Designing a minibinder against a Sphingomonas response regulator

The target was a response regulator from Sphingomonas, or possibly one domain of it.

Target sequence: MPHVLIIEDMFLFRQYLSDIATLAGAGSVALASTQDDAVASARGKAPDLILSDLKLSQGSGLAAIDAILADHGEIPVIIITGYPERCDRYVEQGRMLTKPVSPDVLLHTIRAAFASRNAAAPTMGTLGGIFGVQPVGGVQHANG

Starting binder sequence: MKKIDFSKLSERSQDLVSAVAYAGYIHAKKGKADEKSIEEFLRKYMESNGITDEEILRQALELALQFIQ

Structure prediction before any mutation:
């Protein structure tokens, strides 16, 4: 059952994200409101999915994600932002959601990320490296 | 009635409006989905969280009604 790390500094929005992640099938959810707390949380238990805002009052969501991936290798990431043009990594279709995010869109995006994680690791045919993310294979759409 | 342009809201306002709208959506799913019932619930919800800005209430109500569709 997946462990989801949520990186968001506003309490009410963090609770909304937590509720949807749980509904999507998360086995556990960790909540972090700062860059340092997010990194510390991931060291305690490696996340199977990171759900993050770009900007935090204390640090940066992108900087937190960079540090976590450096420590743990590739983990699926969903970015939620009102400023999509300010993000130049993790921008693959289905991995960035523009605020405001409806419950249905968020639910389907998280479920697609879970399904992609389970199906995405064949023992052959995948070339990997430091930048071994496959930009084409991660598109999942909710009914729309 | 004014359309919400969420791209013009501050990042904090976008988060507040979205979170409050979600609470309205959940309230509507439990029983009464009429606009007045949702508005009365949201006003209490916002007050208990220290939010008194009437524009946030109006925006969150509009967004909650969109979520219900």
């Amino acid at each position: 059952m997946p462990h989801v790390l949520i990186i968001e500094d506003m309490f009410l929005f963090r609770q909304y994200l937590s509720d949807i992640a749980t509904l999507a099938g998360a086995g556990s959810v960790a909540l972090a409101s700062t860059q340092d707390d997010a990194v510390a949380s991931a060291r305690g238990k490696a996340p199977d999915l990171i759900l993050s805002d770009l900007k935090l009052s204390q640090g940066s969501g992108l900087a937190a994600i960079d540090a976590i991936l450096a420590d743990h290798g590739e983990i699926p990431v969903i970015i939620i932002t009102g400023y999509p043009e300010r993000c130049d990594r993790y921008v693959e279709q289905g991995r960035m959601l523009t605020k405001p995010v409806s419950p249905d869109v968020l639910l389907h995006t998280i479920r697609a990320a879970f399904a992609s994680r389970n199906a995405a690791a064949p023992t052959m045919g995948t070339l990997g490296g430091i930048f071994g993310v496959q930009p084409v294979g991660g598109v999942q759409h909710a009914n729309g | 009635m004014k359309k919400i342009d969420f791209s013009k809201l501050s990042e904090r306002s976008q988060d507040l409006v979205s979170a409050v709208a979600y609470a309205g959506y959940i309230h509507a799913k439990k029983g009464k989905a009429d606009e007045k019932s949702i508005e009365e619930f949201l006003r209490k919800y916002m007050e208990s969280n220290g939010i008194t800005d009437e524009e946030i209430l109006r925006q969150a109500l509009e967004l909650a009604l969109q979520f219900i569709q």

Every structure and outcome here reflects how a computer model saw the interface, and none was measured at the bench.

The first round tried Y22->Q in the binder's first helix, where the tyrosine lay against target Y16, D19, I20 and P103. Predicted affinity fell. Glutamine kept only Y16, and although new polar contacts formed elsewhere with target Y83 and R86, they evidently did not make up for losing a ring that covered a broad, largely nonpolar patch.

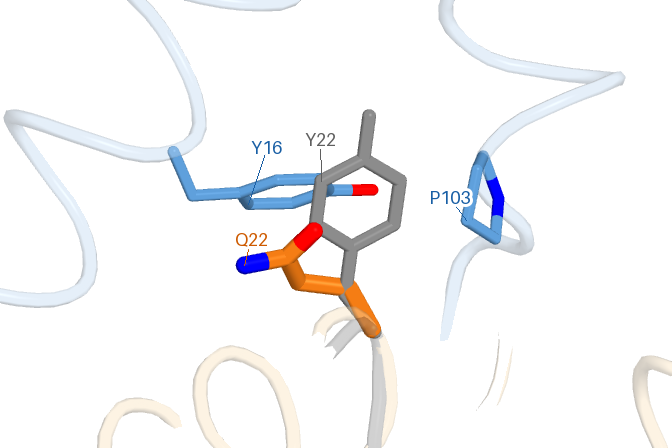
Y22->Q beside target Y16 and P103, with the old binder overlaid on the new pose, the old side chain gray, the new one orange and target residues blue. Throughout, dashed lines are the polar contacts of just the one model drawn; only those that persist from model to model count as bonds in the text.

Round two tried L63->Q in the binder's third helix, where leucine touched target P100. The substitution was predicted to be tolerated. Glutamine still reached P100, suggesting that this contact did not require a fully hydrophobic side chain.

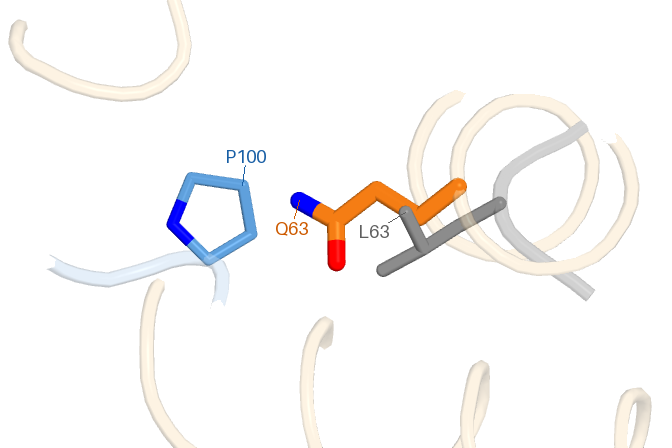
L63->Q beside target P100.

Round three changed the same leucine next to target P100, this time with L63->I. Predicted affinity held level. Isoleucine kept the proline contact, while binder L9 and Q14 picked up contacts with target Y83 to no net benefit. Position 63 seemed permissive, and leucine stayed.

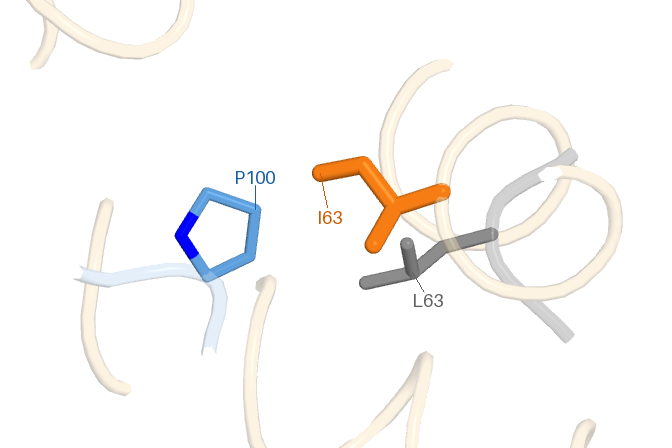
L63->I beside target P100.

In round four, A19->F replaced a binder alanine that sat against target L12 and F13. The modelled interface deteriorated. Phenylalanine touched only L12, and binder L16 and N49 lost their contacts with target M10 and L12, respectively. The ring was probably too large for the space and pushed its neighbours off the target.

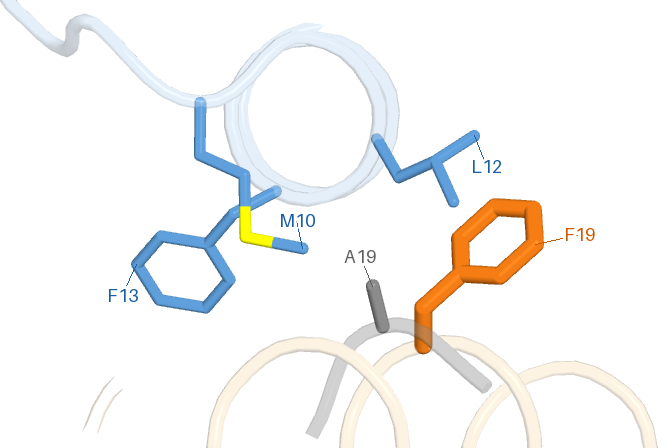
A19->F with target M10, L12 and F13.

Round five tried F67->L near the end of the binder's third helix, where the ring rested on target V101, S102 and P103. This made a poorer predicted binder. Leucine retained S102 and P103 but fell short of V101, so the smaller side chain likely covered too little of this stretch.

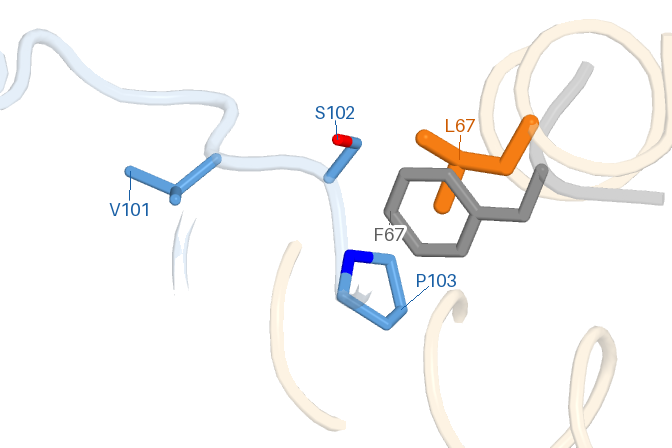
F67->L with target V101, S102 and P103.

Round six put F67->W at that same site over target V101, S102 and P103. The substitution was predicted to be advantageous, and the design became the running best. Tryptophan touched the same residues as phenylalanine, but its wider ring plausibly covered them more fully. That fitted the order at this position, with leucine below phenylalanine and tryptophan above it.

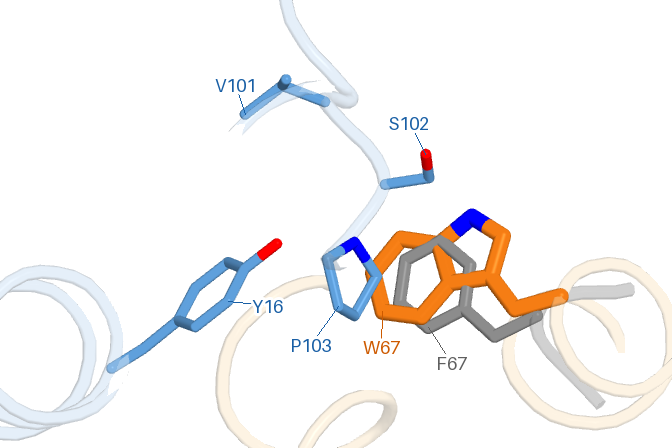
F67->W with target Y16, V101, S102 and P103.

Round seven combined S18->Q/I26->K in the binder's first helix. The serine had touched target F13, while the isoleucine had no consistent partner on the target. Predicted affinity rose, and both substitutions entered the running best. Q18 kept F13, extended to target K99 and P100, and hydrogen bonded to the backbone of V101. K26 formed a salt bridge with target D19. Either the amide's longer reach or the new charge pair could have helped, and their shares could not be separated.

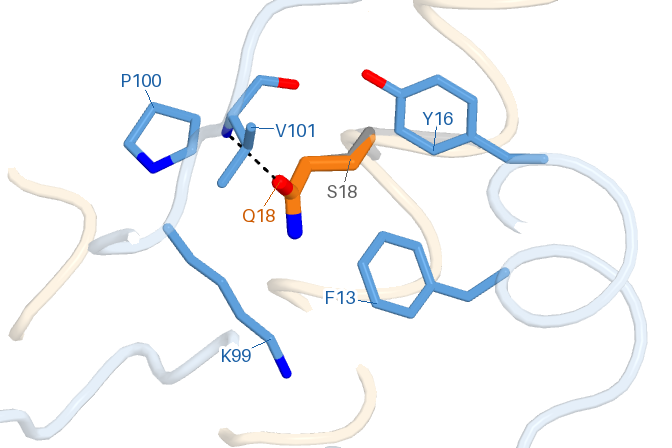
S18->Q with target F13, Y16, K99, P100 and V101.

Round eight paired F6->M/Y22->I. In the running best, binder F6 leaned from its loop onto target K99 and P100, and binder Y22 covered target Y16, D19, I20 and P103 while also hydrogen bonding to D19. The modelled interface deteriorated sharply. M6 held only P100, and I22 only Y16 and P103, without the hydrogen bond. A new salt bridge from binder E11 to target R86 did not rescue the design. Both sites had traded a ring for less coverage, so either or both may have been responsible.

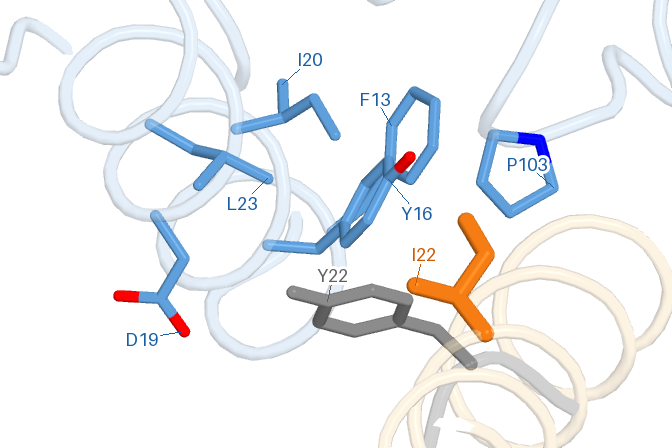
Y22->I with target F13, Y16, D19, I20, L23 and P103.

Round nine tested Q18->F, replacing the binder glutamine that touched target F13, K99 and P100 and bonded to the V101 backbone. This was predicted to be severely damaging. Phenylalanine met target F13, Y16, P100 and V101, but lost K99 and had no way to make the hydrogen bond. Binder E11 gained a salt bridge with target K55, and binder D15 no longer sat near the similarly charged target D9, yet neither compensated. The site appeared to suit a flexible polar side chain better than a rigid ring.

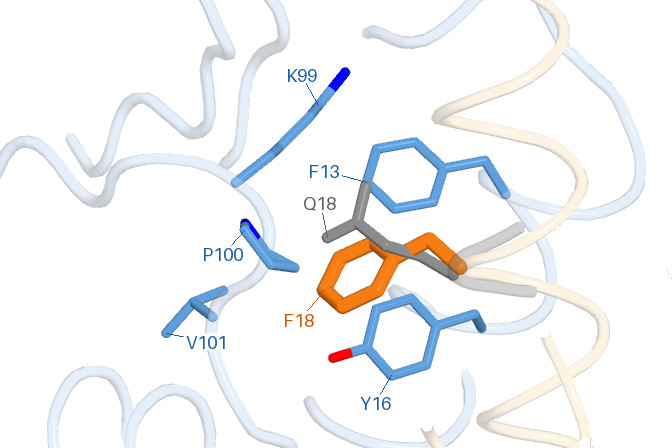
Q18->F with target F13, Y16, K99, P100 and V101.

In round ten the substitutions were E11->N/L16->M. Binder E11 had rested against target K55 and Y83, and binder L16 against target M10. The result was neither a better nor a poorer predicted binder. N11 exchanged the old contacts for a hydrogen bond to target K99, and M16 stayed on M10. These looked like roughly even trades, and neither was kept.

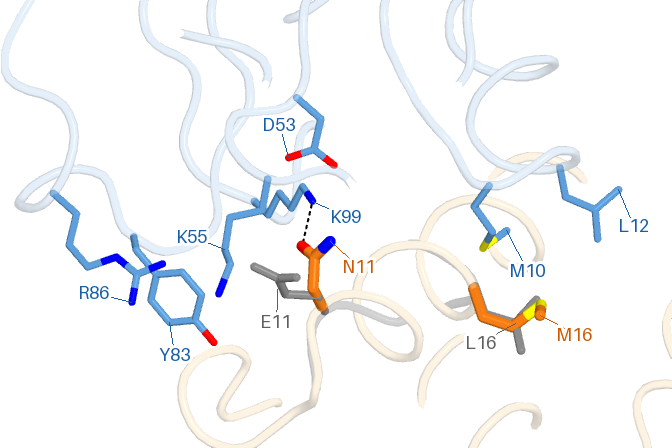
E11->N/L16->M with target M10, L12, D53, K55, Y83, R86 and K99.

Round eleven tried S10->D/Q18->F. The binder's loop serine only grazed target Y83, whereas the glutamine touched target F13, K99 and P100 and bonded to the V101 backbone. Predicted affinity fell steeply. D10 remained at the fringe of Y83, and F18 reached target F13, Y16, K99, P100 and V101 without a hydrogen bond. Since Q18->F alone had produced a similar drop, it was the likely cause, and keeping K99 this time offered no evident protection.

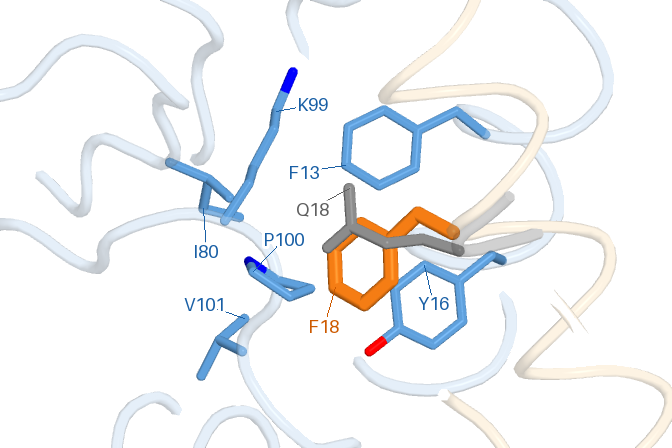
Q18->F with target F13, Y16, I80, K99, P100 and V101.

Round twelve brought together L16->M/Y22->F. Binder L16 touched target M10, and binder Y22 spanned target Y16, D19, I20 and P103 with its hydrogen bond to D19. The pair was predicted to destabilize the complex greatly. M16 kept M10 and F22 kept the tyrosine's neighbours, but the hydrogen bond was gone. Binder D15 also lost its proximity to target D9, which should if anything have eased repulsion. Because M16 had been tolerated in round ten, suspicion fell on the missing hydroxyl, although Y22->F was never tested alone.

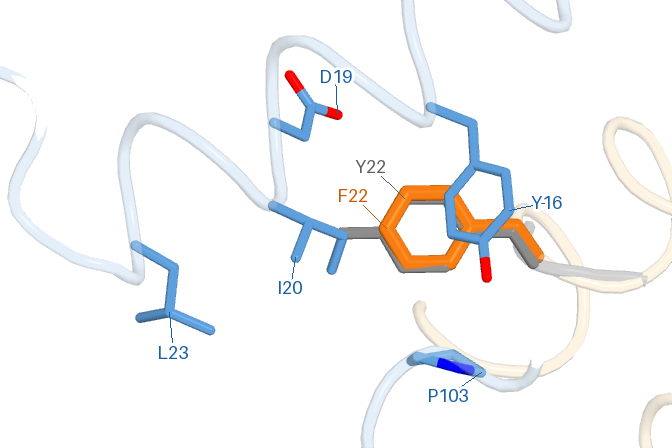
Y22->F with target Y16, D19, I20, L23 and P103.

Round thirteen made the substitution S7->K in a binder loop, where serine had only a marginal contact with target Y83. The modelled interface improved, and K7 was carried into the running best. Lysine also did no more than brush Y83, so the contacts did not explain the gain.

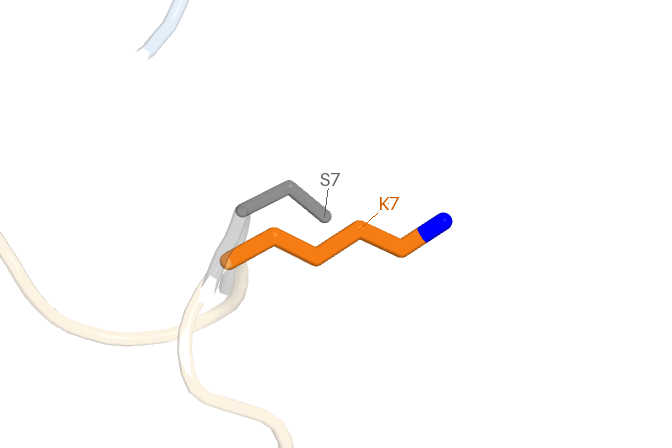
S7->K, with no target residue near enough to be drawn.

Round fourteen tried Q18->Y/I51->W. Binder Q18 lay among target F13, K99 and P100, bonded to the V101 backbone, and binder I51 just skimmed target L12 from a loop. This gave a far poorer predicted binder. Y18 touched target F13, Y16, P100 and V101 and preserved a hydrogen bond to the V101 backbone, while W51 settled against L12. Binder D15 lost its contact with target F13 and its closeness to the acidic E8 and D53. W51 may have contributed, but every design with a ring at position 18 had now dropped heavily, even with the hydrogen bond present. Bulk or shape was therefore a more consistent explanation than loss of that bond alone.

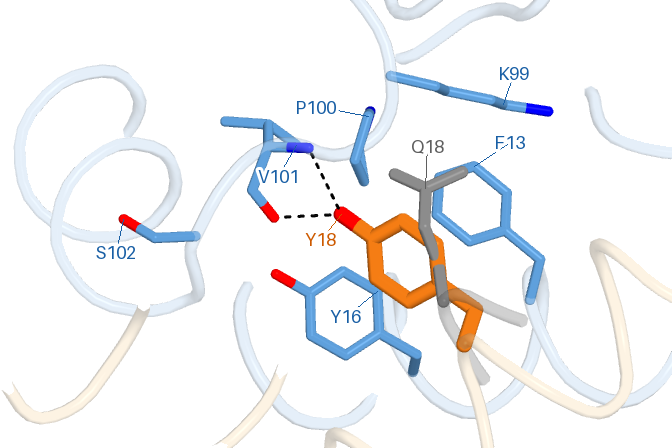
Q18->Y with target F13, Y16, K99, P100, V101 and S102.

Round fifteen reversed a charge with E11->R, at the binder position that touched target K55 and Y83. Predicted affinity was essentially unchanged. Arginine formed salt bridges with target D9 and D53, stayed against K55 and hydrogen bonded to its backbone, but gave up Y83. Exposed charge pairs must compete with water, which may be why these attractive contacts brought no gain. Glutamate stayed.

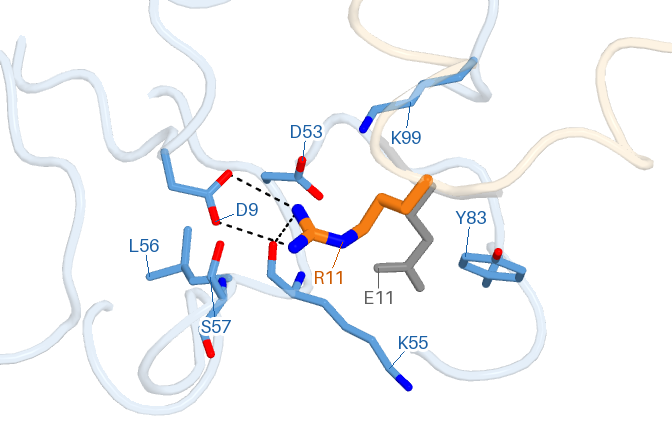
E11->R with target D9, D53, K55, L56, S57, Y83 and K99.

In round sixteen, L16->I altered the binder leucine that met target M10. It was predicted to be tolerated, and was not kept. Isoleucine made the same contact, as methionine had earlier, suggesting that a medium-sized hydrophobic side chain sufficed whatever its exact shape.

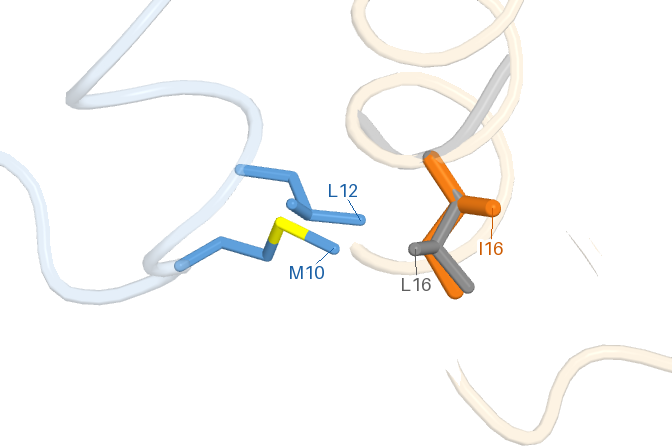
L16->I with target M10 and L12.

Round seventeen introduced Y25->P in the binder's first helix, where tyrosine rested on target P103. The substitution was predicted to be highly damaging. Proline made no lasting contact with the target. It also lacks the backbone hydrogen that a helix needs, so it may have distorted the segment carrying binder Y22 and K26.

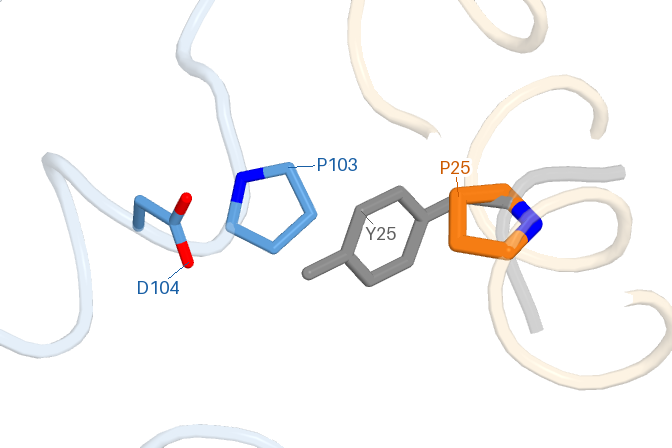
Y25->P with target P103 and D104.

Round eighteen tried I4->E/Y25->A. The binder's loop isoleucine had no regular target contact, and the tyrosine touched target P103. The modelled interface held steady, so the running best was retained. Neither E4 nor A25 engaged the target. Unless E4 masked a loss, the tyrosine's contact was dispensable, and proline's penalty more likely came from its effect on the helix, which alanine suits well.

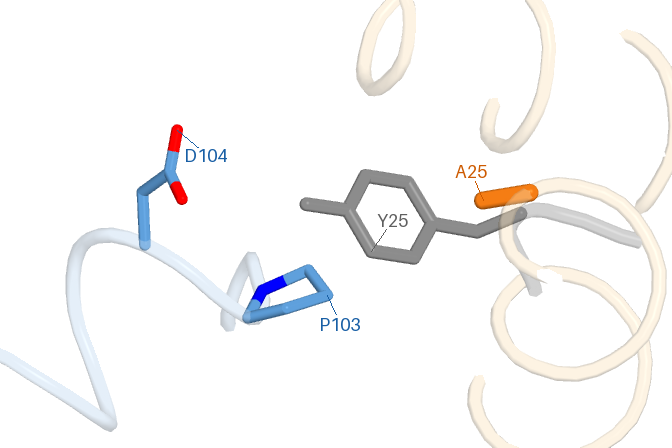
Y25->A with target P103 and D104.

Round nineteen tested F6->Q, replacing the binder ring that lay over target K99 and P100. Predicted affinity fell. Glutamine made no persistent contact with either. The ring had probably anchored this binder loop against the proline and the nonpolar stem of the lysine, a job poorly suited to an amide.

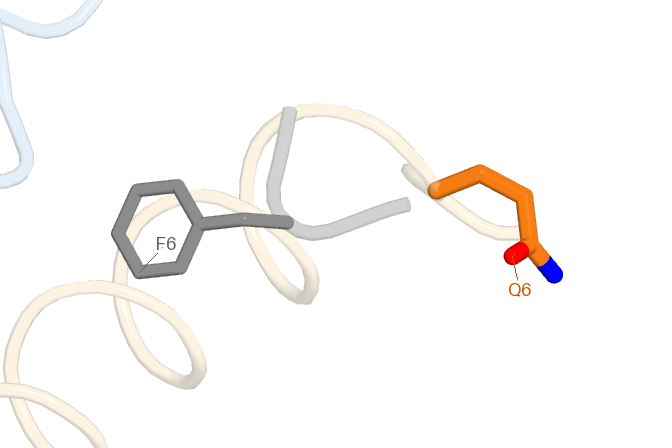
F6->Q, with the old binder overlaid on the new pose and no target residue near enough to be drawn.

The best design overall was the one from round thirteen, carrying S7->K/S18->Q/I26->K/F67->W. It was a far better predicted binder than the starting design, and its interface was modelled with confidence.

Final binder sequence: MKKIDFKKLSERSQDLVQAVAYAGYKHAKKGKADEKSIEEFLRKYMESNGITDEEILRQALELALQWIQ

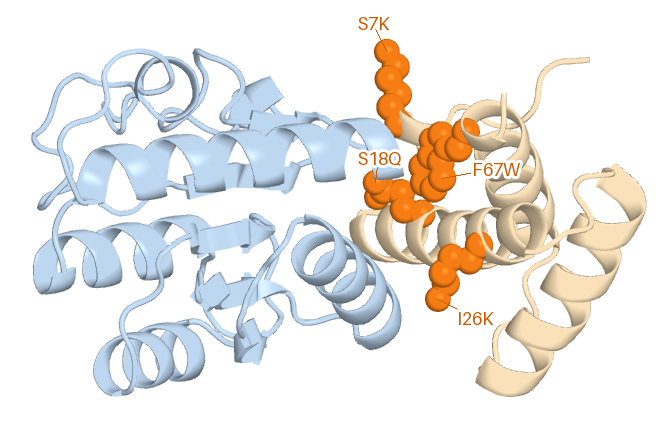
The whole final complex, with the target pale blue, the binder pale orange and the side chains that differ from the start shown as orange spheres.

Taken together, the predictions favored a binder that covered the target's K99 to P103 stretch and the neighbouring helix from L12 to I20. They favored aromatic rings at binder positions 6, 22 and 67: phenylalanine over target K99 and P100, tyrosine across target Y16, I20 and P103 with its hydroxyl available to D19, and tryptophan along target V101 to P103. At binder position 18 they favored a slender glutamine reaching the target V101 backbone, adopted together with a lysine at 26 facing target D19. Binder position 19, next to target L12, did better small, and lysine at binder position 7 was favored for reasons the contacts left open.

There was more freedom at binder positions 11 and 63, and at 16, where each hydrophobic residue tried could meet target M10. The predictions argued against rings at binder positions 18 and 19, against smaller or nonaromatic replacements at 6, 22 and 67, against proline at 25, and probably against removing the hydroxyl at 22. Extra salt bridges around binder position 11 brought no predicted gain, and side chains that fitted the space available appeared to matter more.